The target is citrate lyase acyl carrier protein from Spirochaetota.

Target sequence: MEFIKSEAGSLESSDCLVSVEPSENFILEIVSTVDKQFHELIINDIKSTIEKFKNQHGISELPLKVKIEDRGALSFALKARVMTALSRSIKR

Starting minibinder: MKKLKYEILRVIFNDEGEVRFVVNLGGKVILVRYFKDGKYILKTEKGEVENLSREEVLEEIKEIYGDEELVEEIDELLDLMEKLYEKFFN

This is the structural model for those sequences.
Amino acid sequence: MEFIKSEAGSLESSDCLVSVEPSENFILEIVSTVDKQFHELIINDIKSTIEKFKNQHGISELPLKVKIEDRGALSFALKARVMTALSRSIKR
Amino acid sequence: MKKLKYEILRVIFNDEGEVRFVVNLGGKVILVRYFKDGKYILKTEKGEVENLSREEVLEEIKEIYGDEELVEEIDELLDLMEKLYEKFFN
Repeated sequence: MEFIKSEAGSLESSDCLVSVEPSENFILEIVSTVDKQFHELIINDIKSTIEKFKNQHGISELPLKVKIEDRGALSFALKARVMTALSRSIKR
Repeated sequence: MKKLKYEILRVIFNDEGEVRFVVNLGGKVILVRYFKDGKYILKTEKGEVENLSREEVLEEIKEIYGDEELVEEIDELLDLMEKLYEKFFN
């Protein structure tokens, strides 16, 4: 499966911008303006969404860099932005 | 805000089993890397020190900054790093 650069979301308040690009190895980069306790909460959401994407497409390895620039997104929005960016990254 | 003790600028995970935090500490950027073997690499204005235990990281911070409240704050940061490592890789 081949991947291309993609994005979903925005840097507006209460949203997040998720950027995806091809990479030799998997990299997850998180930039957030919220406190440290929020990092624990969002990592579970991010990991579960990535695993759901991998399972949906039968992918065992993900040669992508996923960057999340969070401005306080709610859990449902974060999950949706991550899934959308990953889905858009699939070359058709 | 006068309550900002450290600010996490970036959190990075890779599939080689590393968590990396880029942290603003009083206007200076430090880099803390944590690995699956329980060891750290600490990069500060004083340079980079490798193969540190958690306690040795705290000792380095204390030596460099001389601030017991900061040592307590960094201790909480290292706890977060270890928790995120476990959540992401396990």

Every structure and every effect on binding described here is a computed prediction, with no laboratory measurement behind it.

## Round 1: Positions 9, 84 and 89

Are L9V, L84N and F89K together expected to increase the binder's affinity for the target? No; a large decrease is expected, and the variant finds no reliable pose.

In the starting design, L84 in the binder's second helix rests against target E40 and I43. L9, in its first strand, only grazes target I30 and V31, as F89 does target K47. Putting polar asparagine against an isoleucine is a plausible cost, but the three effects cannot be separated. The starting design remains the running best.

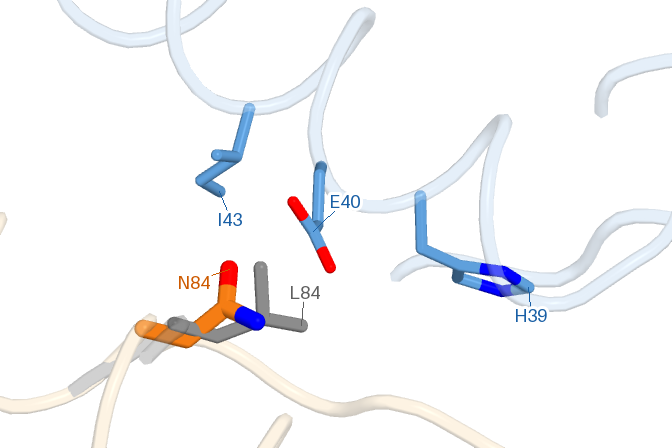
L84N laid onto the earlier design's pose near target H39, E40 and I43, with the old side chain gray, the new one orange and target residues blue. Here and below, any dashes link polar atoms that lie close in one sampled model; the text counts only contacts that most of the models share.

## Round 2: Position 13

What does F13W do to predicted affinity? It lowers it sharply.

Binder F13 forms a backbone hydrogen bond with target L28, while its ring lies against target L28 and I43, bridging a strand and a helix. Tryptophan keeps both interactions with L28 but loses I43. Nearby, binder D15 loses some of its hold on the target's loop, although binder E16 gains a hydrogen bond to target N25. The larger ring probably fits this hydrophobic site poorly.

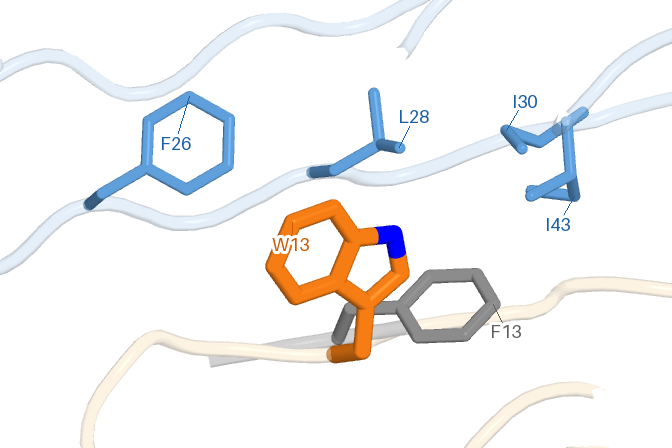
F13W with target F26, L28, I30 and I43.

## Round 3: Position 15

Does the D15Q variant hold on to the target more tightly? Seemingly not; its predicted grip loosens.

D15, in a binder loop, touches target N25 and F26 and hydrogen-bonds to the backbone of F26. Glutamine preserves the interactions with F26 but no longer lies against N25. It is both longer and uncharged, and either difference might matter.

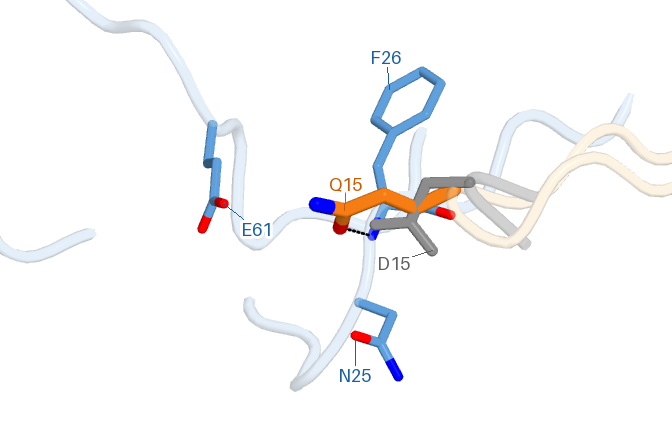
D15Q with target N25, F26 and E61.

## Round 4: Positions 8, 87 and 89

Are I8V, K87R and F89L together a help, a hindrance, or neither? A large hindrance to predicted binding.

Valine at binder position 8 still meets target H39. Arginine at 87 keeps the backbone hydrogen bond to target K47 but gives up lysine's contact with target E40, and leucine at 89 loses the faint touch on K47. Binder N14 and E16 pick up contacts with target I27 and N25 respectively, while binder D15 leaves N25. These modest shifts do not readily explain so large a drop.

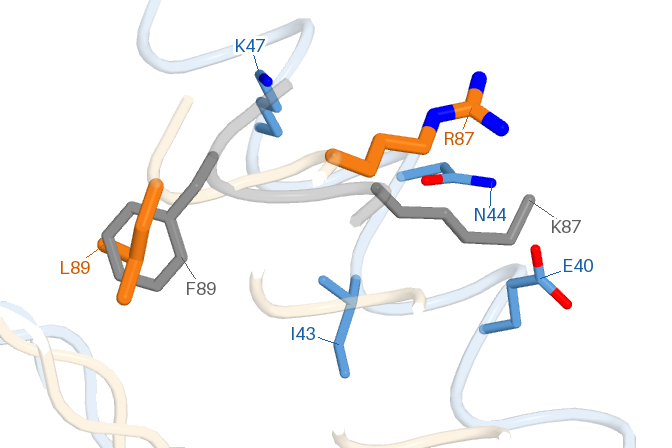
K87R and F89L with target E40, I43, N44 and K47.

## Round 5: Position 13

Would you expect F13R to help the binder engage the target? No, it should hinder engagement severely, and the model offers no dependable pose.

The substitution puts a charged, flexible side chain where the binder's phenylalanine lay against target L28 and I43. Burying a charge among hydrocarbon groups is costly, which probably explains the result. Neither a bigger ring nor a long cation stands in for F13.

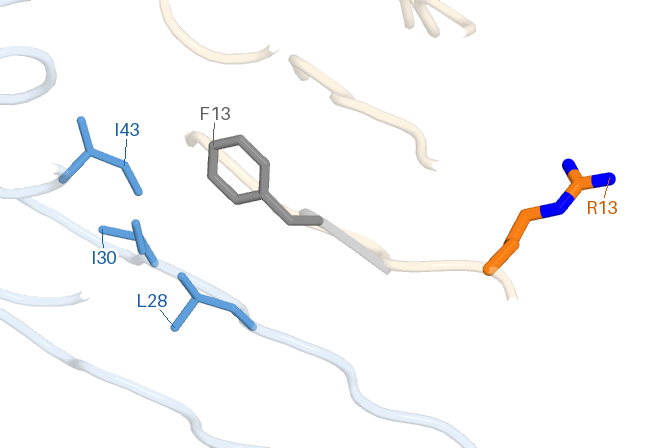
F13R laid onto the earlier design's pose near target L28, I30 and I43.

## Round 6: Position 15

Is D15E expected to increase affinity? No; a decrease is expected.

Glutamate retains the charge, the packing against target N25 and F26, and the hydrogen bonds to the F26 backbone, so the contacts do not explain the loss. Glutamate and glutamine are both one carbon longer than aspartate, which suggests that this binder loop prefers the shorter reach.

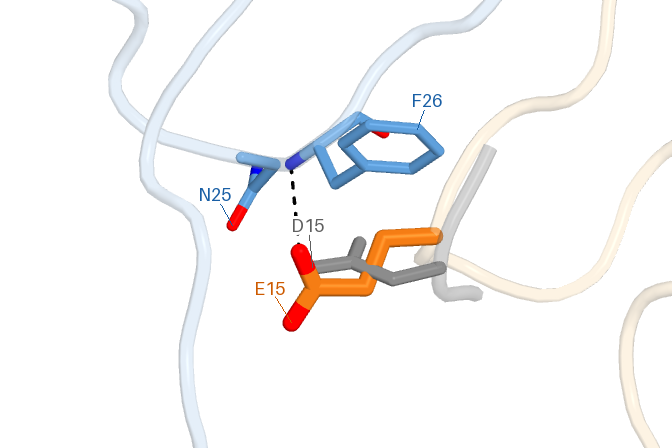
D15E with target N25 and F26.

## Round 7: Position 76

What does E76Y do to the binder's computed affinity? It lowers it.

E76, in the binder's second helix, forms a salt bridge with target K36. Tyrosine has no charge to offer and makes no lasting contact with the target. Binder R10 also slips off target V31, while binder E16 gains a hydrogen bond to target N25. The missing salt bridge is the simplest explanation.

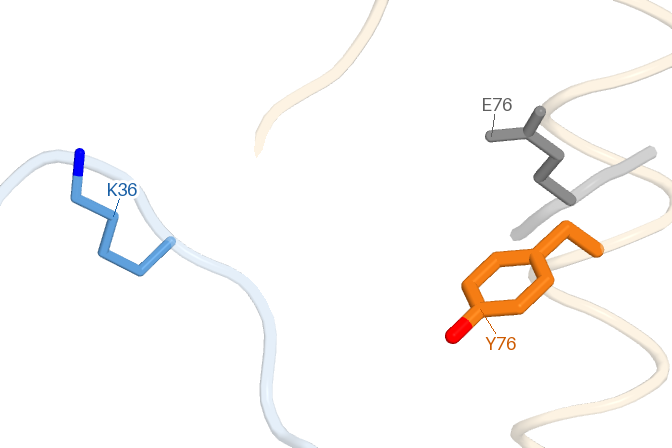
E76Y with target K36.

## Round 8: Positions 11, 84 and 88

Does the variant with V11L, L84F and F88R hold on more tightly? Seemingly not; its predicted grip is far weaker, with no trustworthy pose.

Binder V11 pairs through its backbone with target I30, L84 lies on the target's helix, and F88 nestles against target F26, L28 and I43. The first two positions gain bulk, and the third gains a charge in hydrophobic surroundings. That charge is a natural suspect, though crowding could also contribute.

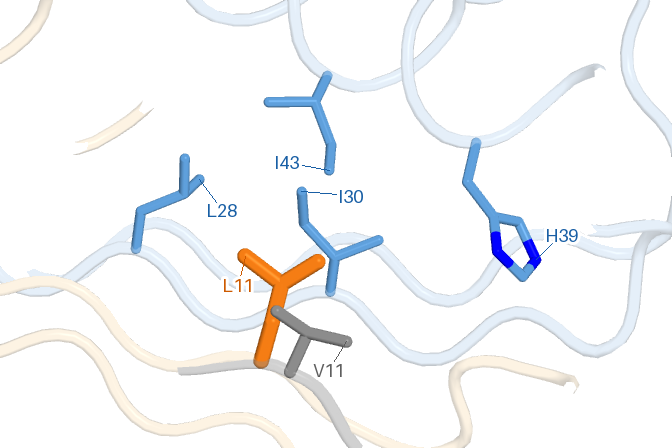
V11L with target L28, I30, H39 and I43.

## Round 9: Positions 76, 80 and 87

What is your verdict on E76K, L80E and K87E together: help, hindrance, or neither? A major hindrance, according to the prediction.

All three lie in the binder's second helix. Before, E76 paired with target K36, L80 brushed that lysine, and K87 contacted target E40 and K47. Afterwards none keeps a stable contact, and the pose shifts. The reversals bring lysine near target K36 and glutamate near target E40, so repulsion between like charges may be responsible.

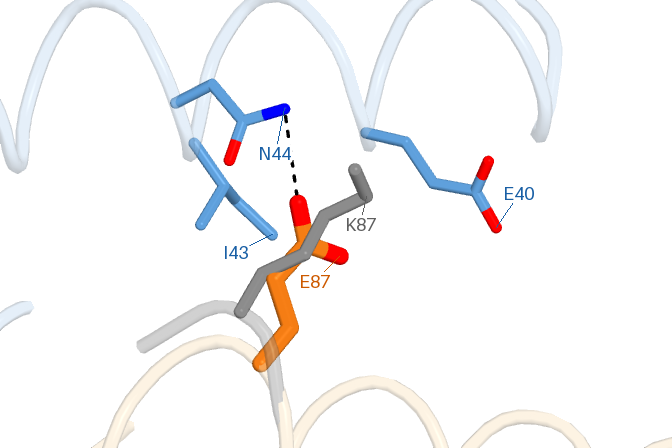
K87E with target E40, I43 and N44.

## Round 10: Position 89

Would you expect F89D to help engagement? No, it is predicted to hinder it.

Binder F89 only skims target K47, and aspartate forms no salt bridge in its place. The neighbours change too: binder K87 gains a contact with target N44, but binder F88 loses its packing on target F26 and its backbone hydrogen bond to K47. F89 may therefore matter indirectly, by keeping the end of the helix in position.

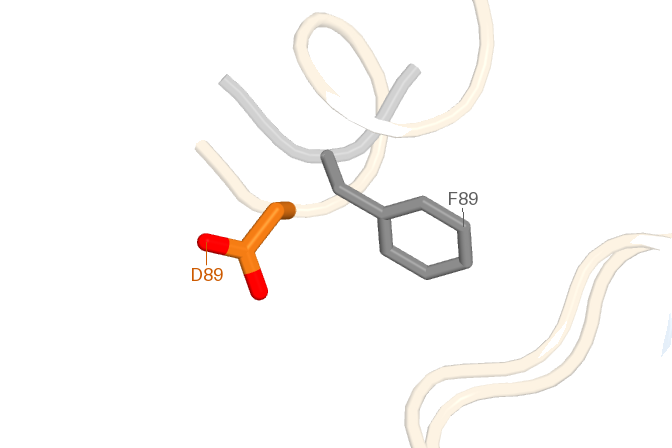
F89D, with no target residue close enough to be drawn.

## Round 11: Position 87

Is K87A expected to increase affinity? Yes, an increase is expected.

The binder's lysine lay against target E40, without a salt bridge, and its backbone hydrogen-bonded to target K47. Alanine instead sits against target I43. A small side chain that favors helices may let the two helices settle together more easily than a long, charged one does. That would fit the arginine and glutamate variants, though both carried other substitutions. K87A is carried forward into the new running best.

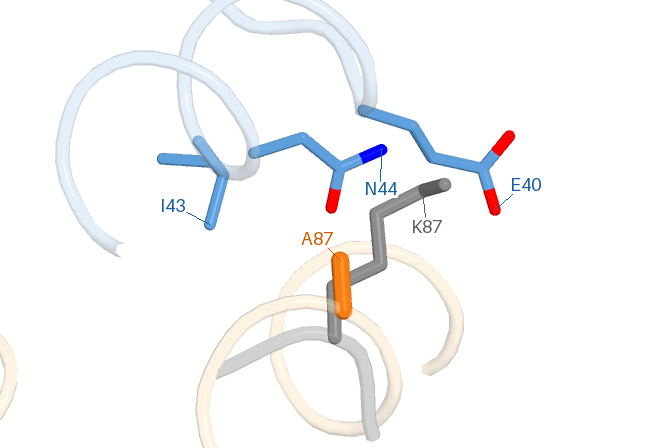
K87A with target E40, I43 and N44.

## Round 12: Positions 9, 14 and 88

What do L9M, N14V and F88Y together do to predicted affinity? They lower it relative to the running best.

Methionine at binder position 9 adds a backbone hydrogen bond to target S32, and valine at 14 grazes target F26 just as asparagine did. Tyrosine at 88 keeps target L28 and I43 but trades packing on F26 for packing on K47. Its hydroxyl may draw the ring away from F26, although this round cannot isolate that effect.

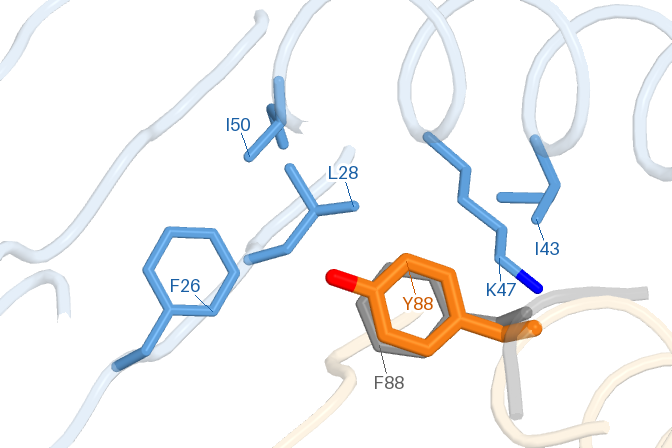
F88Y with target F26, L28, I43, K47 and I50.

## Round 13: Positions 12, 13 and 80

Does the variant with I12E, F13Q and L80K grip the target more tightly? Seemingly not; predicted binding falls steeply, and no convincing pose emerges.

Binder I12 rested on target E29, so glutamate there would bring two acids together. Glutamine at 13 removes the ring from target L28 and I43, while L80 had no consistent contact to lose. Either substitution in the strand could account for the result.

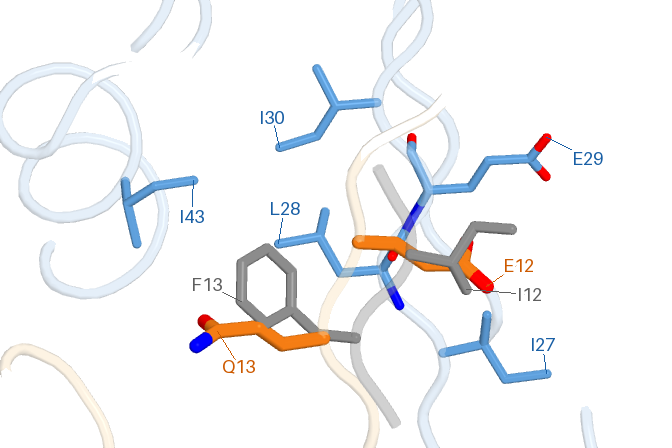
F13Q and I12E laid onto the earlier design's pose near target I27, L28, E29, I30 and I43.

## Round 14: Positions 7, 9 and 13

Do E7D, L9F and F13Y together help, hinder, or do neither? They greatly hinder predicted binding, leaving the pose uncertain.

All three sit in the binder's first strand. E7 had no regular contact with the target, and L9 lightly touched target I30, V31 and S32. Tyrosine at 13 adds only a hydroxyl, but it would do so beside nonpolar target L28 and I43. This fits a site that is particular about phenylalanine, though the other substitutions may share the blame.

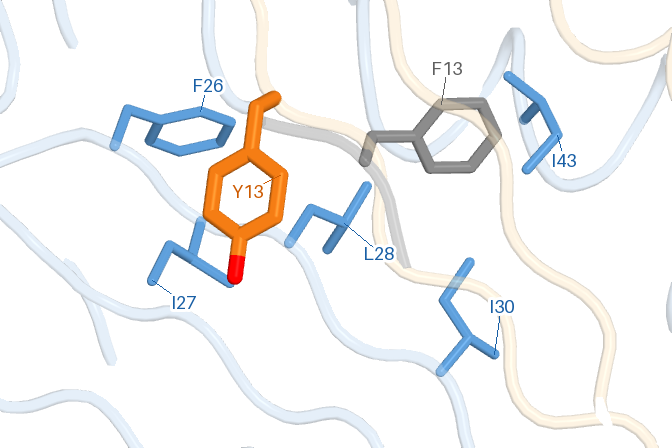
F13Y laid onto the earlier design's pose near target F26, I27, L28, I30 and I43.

## Round 15: Position 88

Would you expect F88I to help the binder engage the target? No, it should hinder engagement greatly.

Isoleucine touches target I43 and K47 and keeps the backbone hydrogen bond to K47, but it no longer reaches target F26 or L28. Binder L84 also loses contact with target H39. Hydrophobicity alone appears insufficient: the long, flat ring seems necessary to span from the target's helix to its strand and loop.

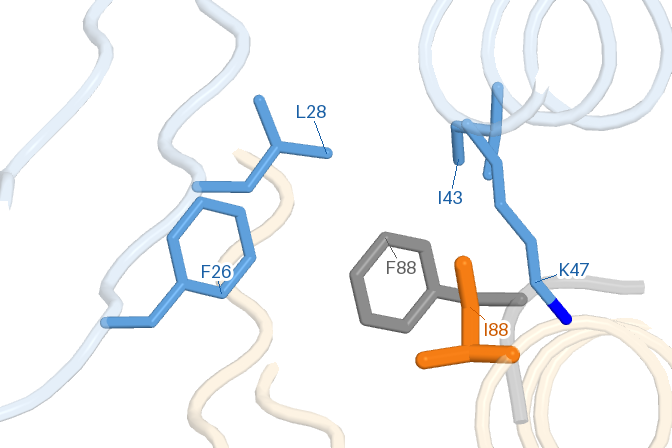
F88I with target F26, L28, I43 and K47.

## Round 16: Positions 9, 11 and 84

Are L9M, V11S and L84S together expected to increase affinity? No; a steep decrease is expected.

Binder M9 again forms a backbone hydrogen bond with target S32, and S11 keeps its pairing with target I30 while adding a hydrogen bond to target H39. Binder L4, E7 and I8 gain contacts as well. However, where L84 covered target H39, E40 and I43, serine scarcely reaches I43, and binder F88 loses its backbone bond to target K47. The new contacts apparently cannot make up for the loss of nonpolar bulk.

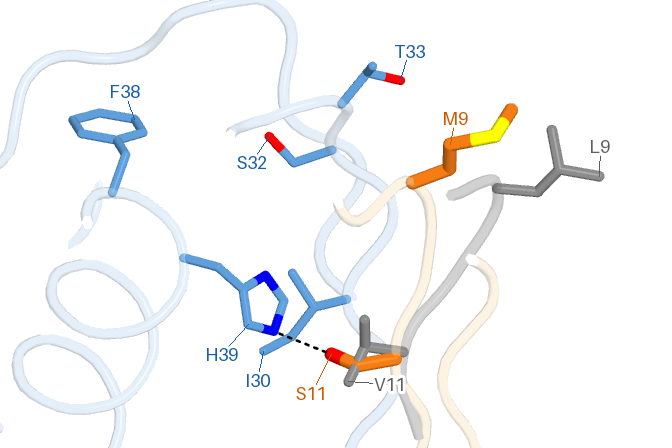
V11S and L9M with target I30, S32, T33, F38 and H39.

## Round 17: Position 9

What does L9I do to predicted affinity? Nothing meaningful; it holds about steady.

Like the binder's leucine, isoleucine only brushes target I30, V31 and S32, adding a faint touch on target F38. An exchange between similar side chains probably matters little at so peripheral a position. The running best keeps L9.

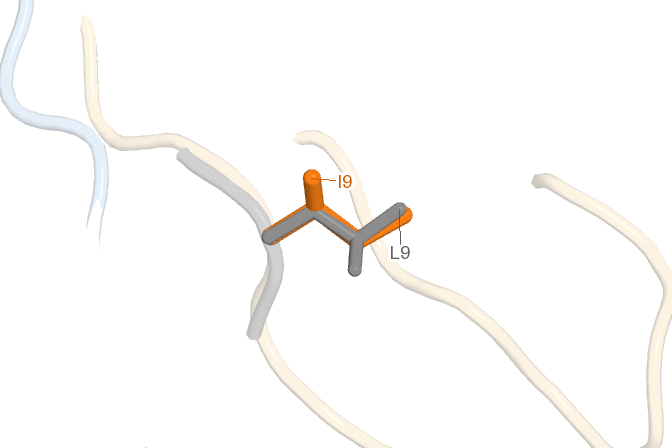
L9I, with no target residue close enough to be drawn.

## Round 18: Positions 4, 10 and 80

Does the variant with L4P, R10K and L80H hold on more tightly? Seemingly yes; its predicted grip improves.

Binder position 4, in a loop, stays clear of the target. Lysine at 10 preserves arginine's salt bridge to target E29 and its packing on target V31, now packs against E29 too, and no longer holds a positive charge close to target K67. Histidine at 80 lies against target K36 and H39 and hydrogen-bonds to H39, where leucine made no sustained contact. Binder L84 loses target I43.

Less repulsion and a new anchor on the target's helix are both plausible causes, and neither is tested alone. All three substitutions join the running best.

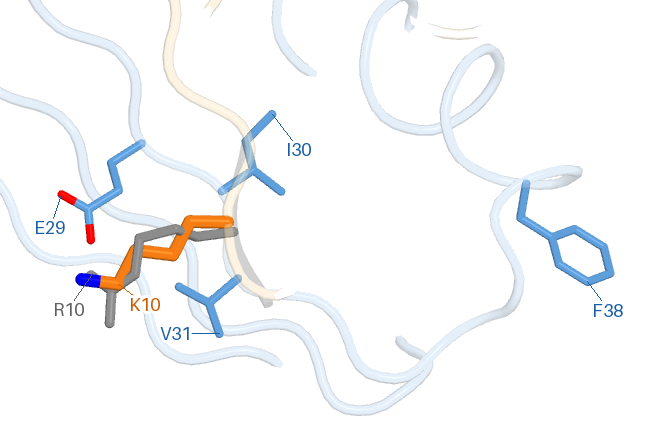
R10K with target E29, I30, V31 and F38.

## What this target wants from a binder

The best design overall carries L4P, R10K, L80H and K87A. It is predicted to bind far better than the starting design, with a confidently modelled interface.

Final sequence: MKKPKYEILKVIFNDEGEVRFVVNLGGKVILVRYFKDGKYILKTEKGEVENLSREEVLEEIKEIYGDEELVEEIDELLDHMEKLYEAFFN

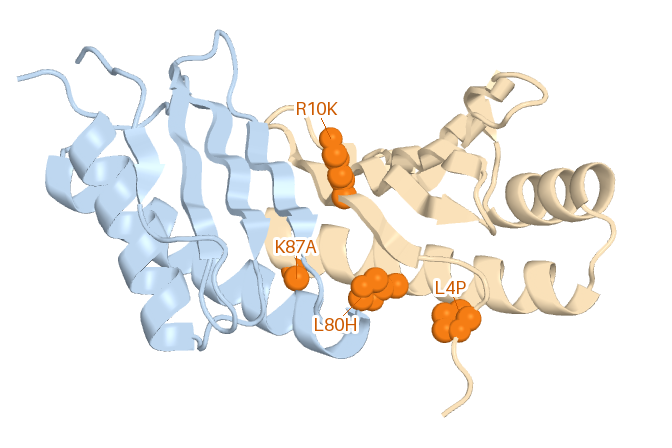
The final complex, with the target pale blue, the binder pale orange and the side chains that differ from the start as orange spheres.

The predictions favor a binder that pairs a strand with the target's strand and lays a helix against the target's helix. Backbone hydrogen bonds join binder V11, F13 and D15 to target I30, L28 and F26. Along this edge, they favor a positive residue at 10 for target E29, isoleucine at 12, and short aspartate at 15.

The clearest preference is for phenylalanine at binder positions 13 and 88, both against target L28 and I43, with F88 also reaching target F26. On the binder's helix, the predictions favor small alanine at 87 and retaining E76 and F89. Histidine at 80, facing target K36 and H39, and leucine at 84, on target H39 and E40, are also favored, though on evidence from combined substitutions.

They argue against altering the rings at 13 and 88, lengthening the side chain at 15, making 84 polar, or setting like charges opposite target E29, K36 and E40. Extra hydrogen bonds elsewhere do not appear to compensate for a poorer fit at the hydrophobic centre.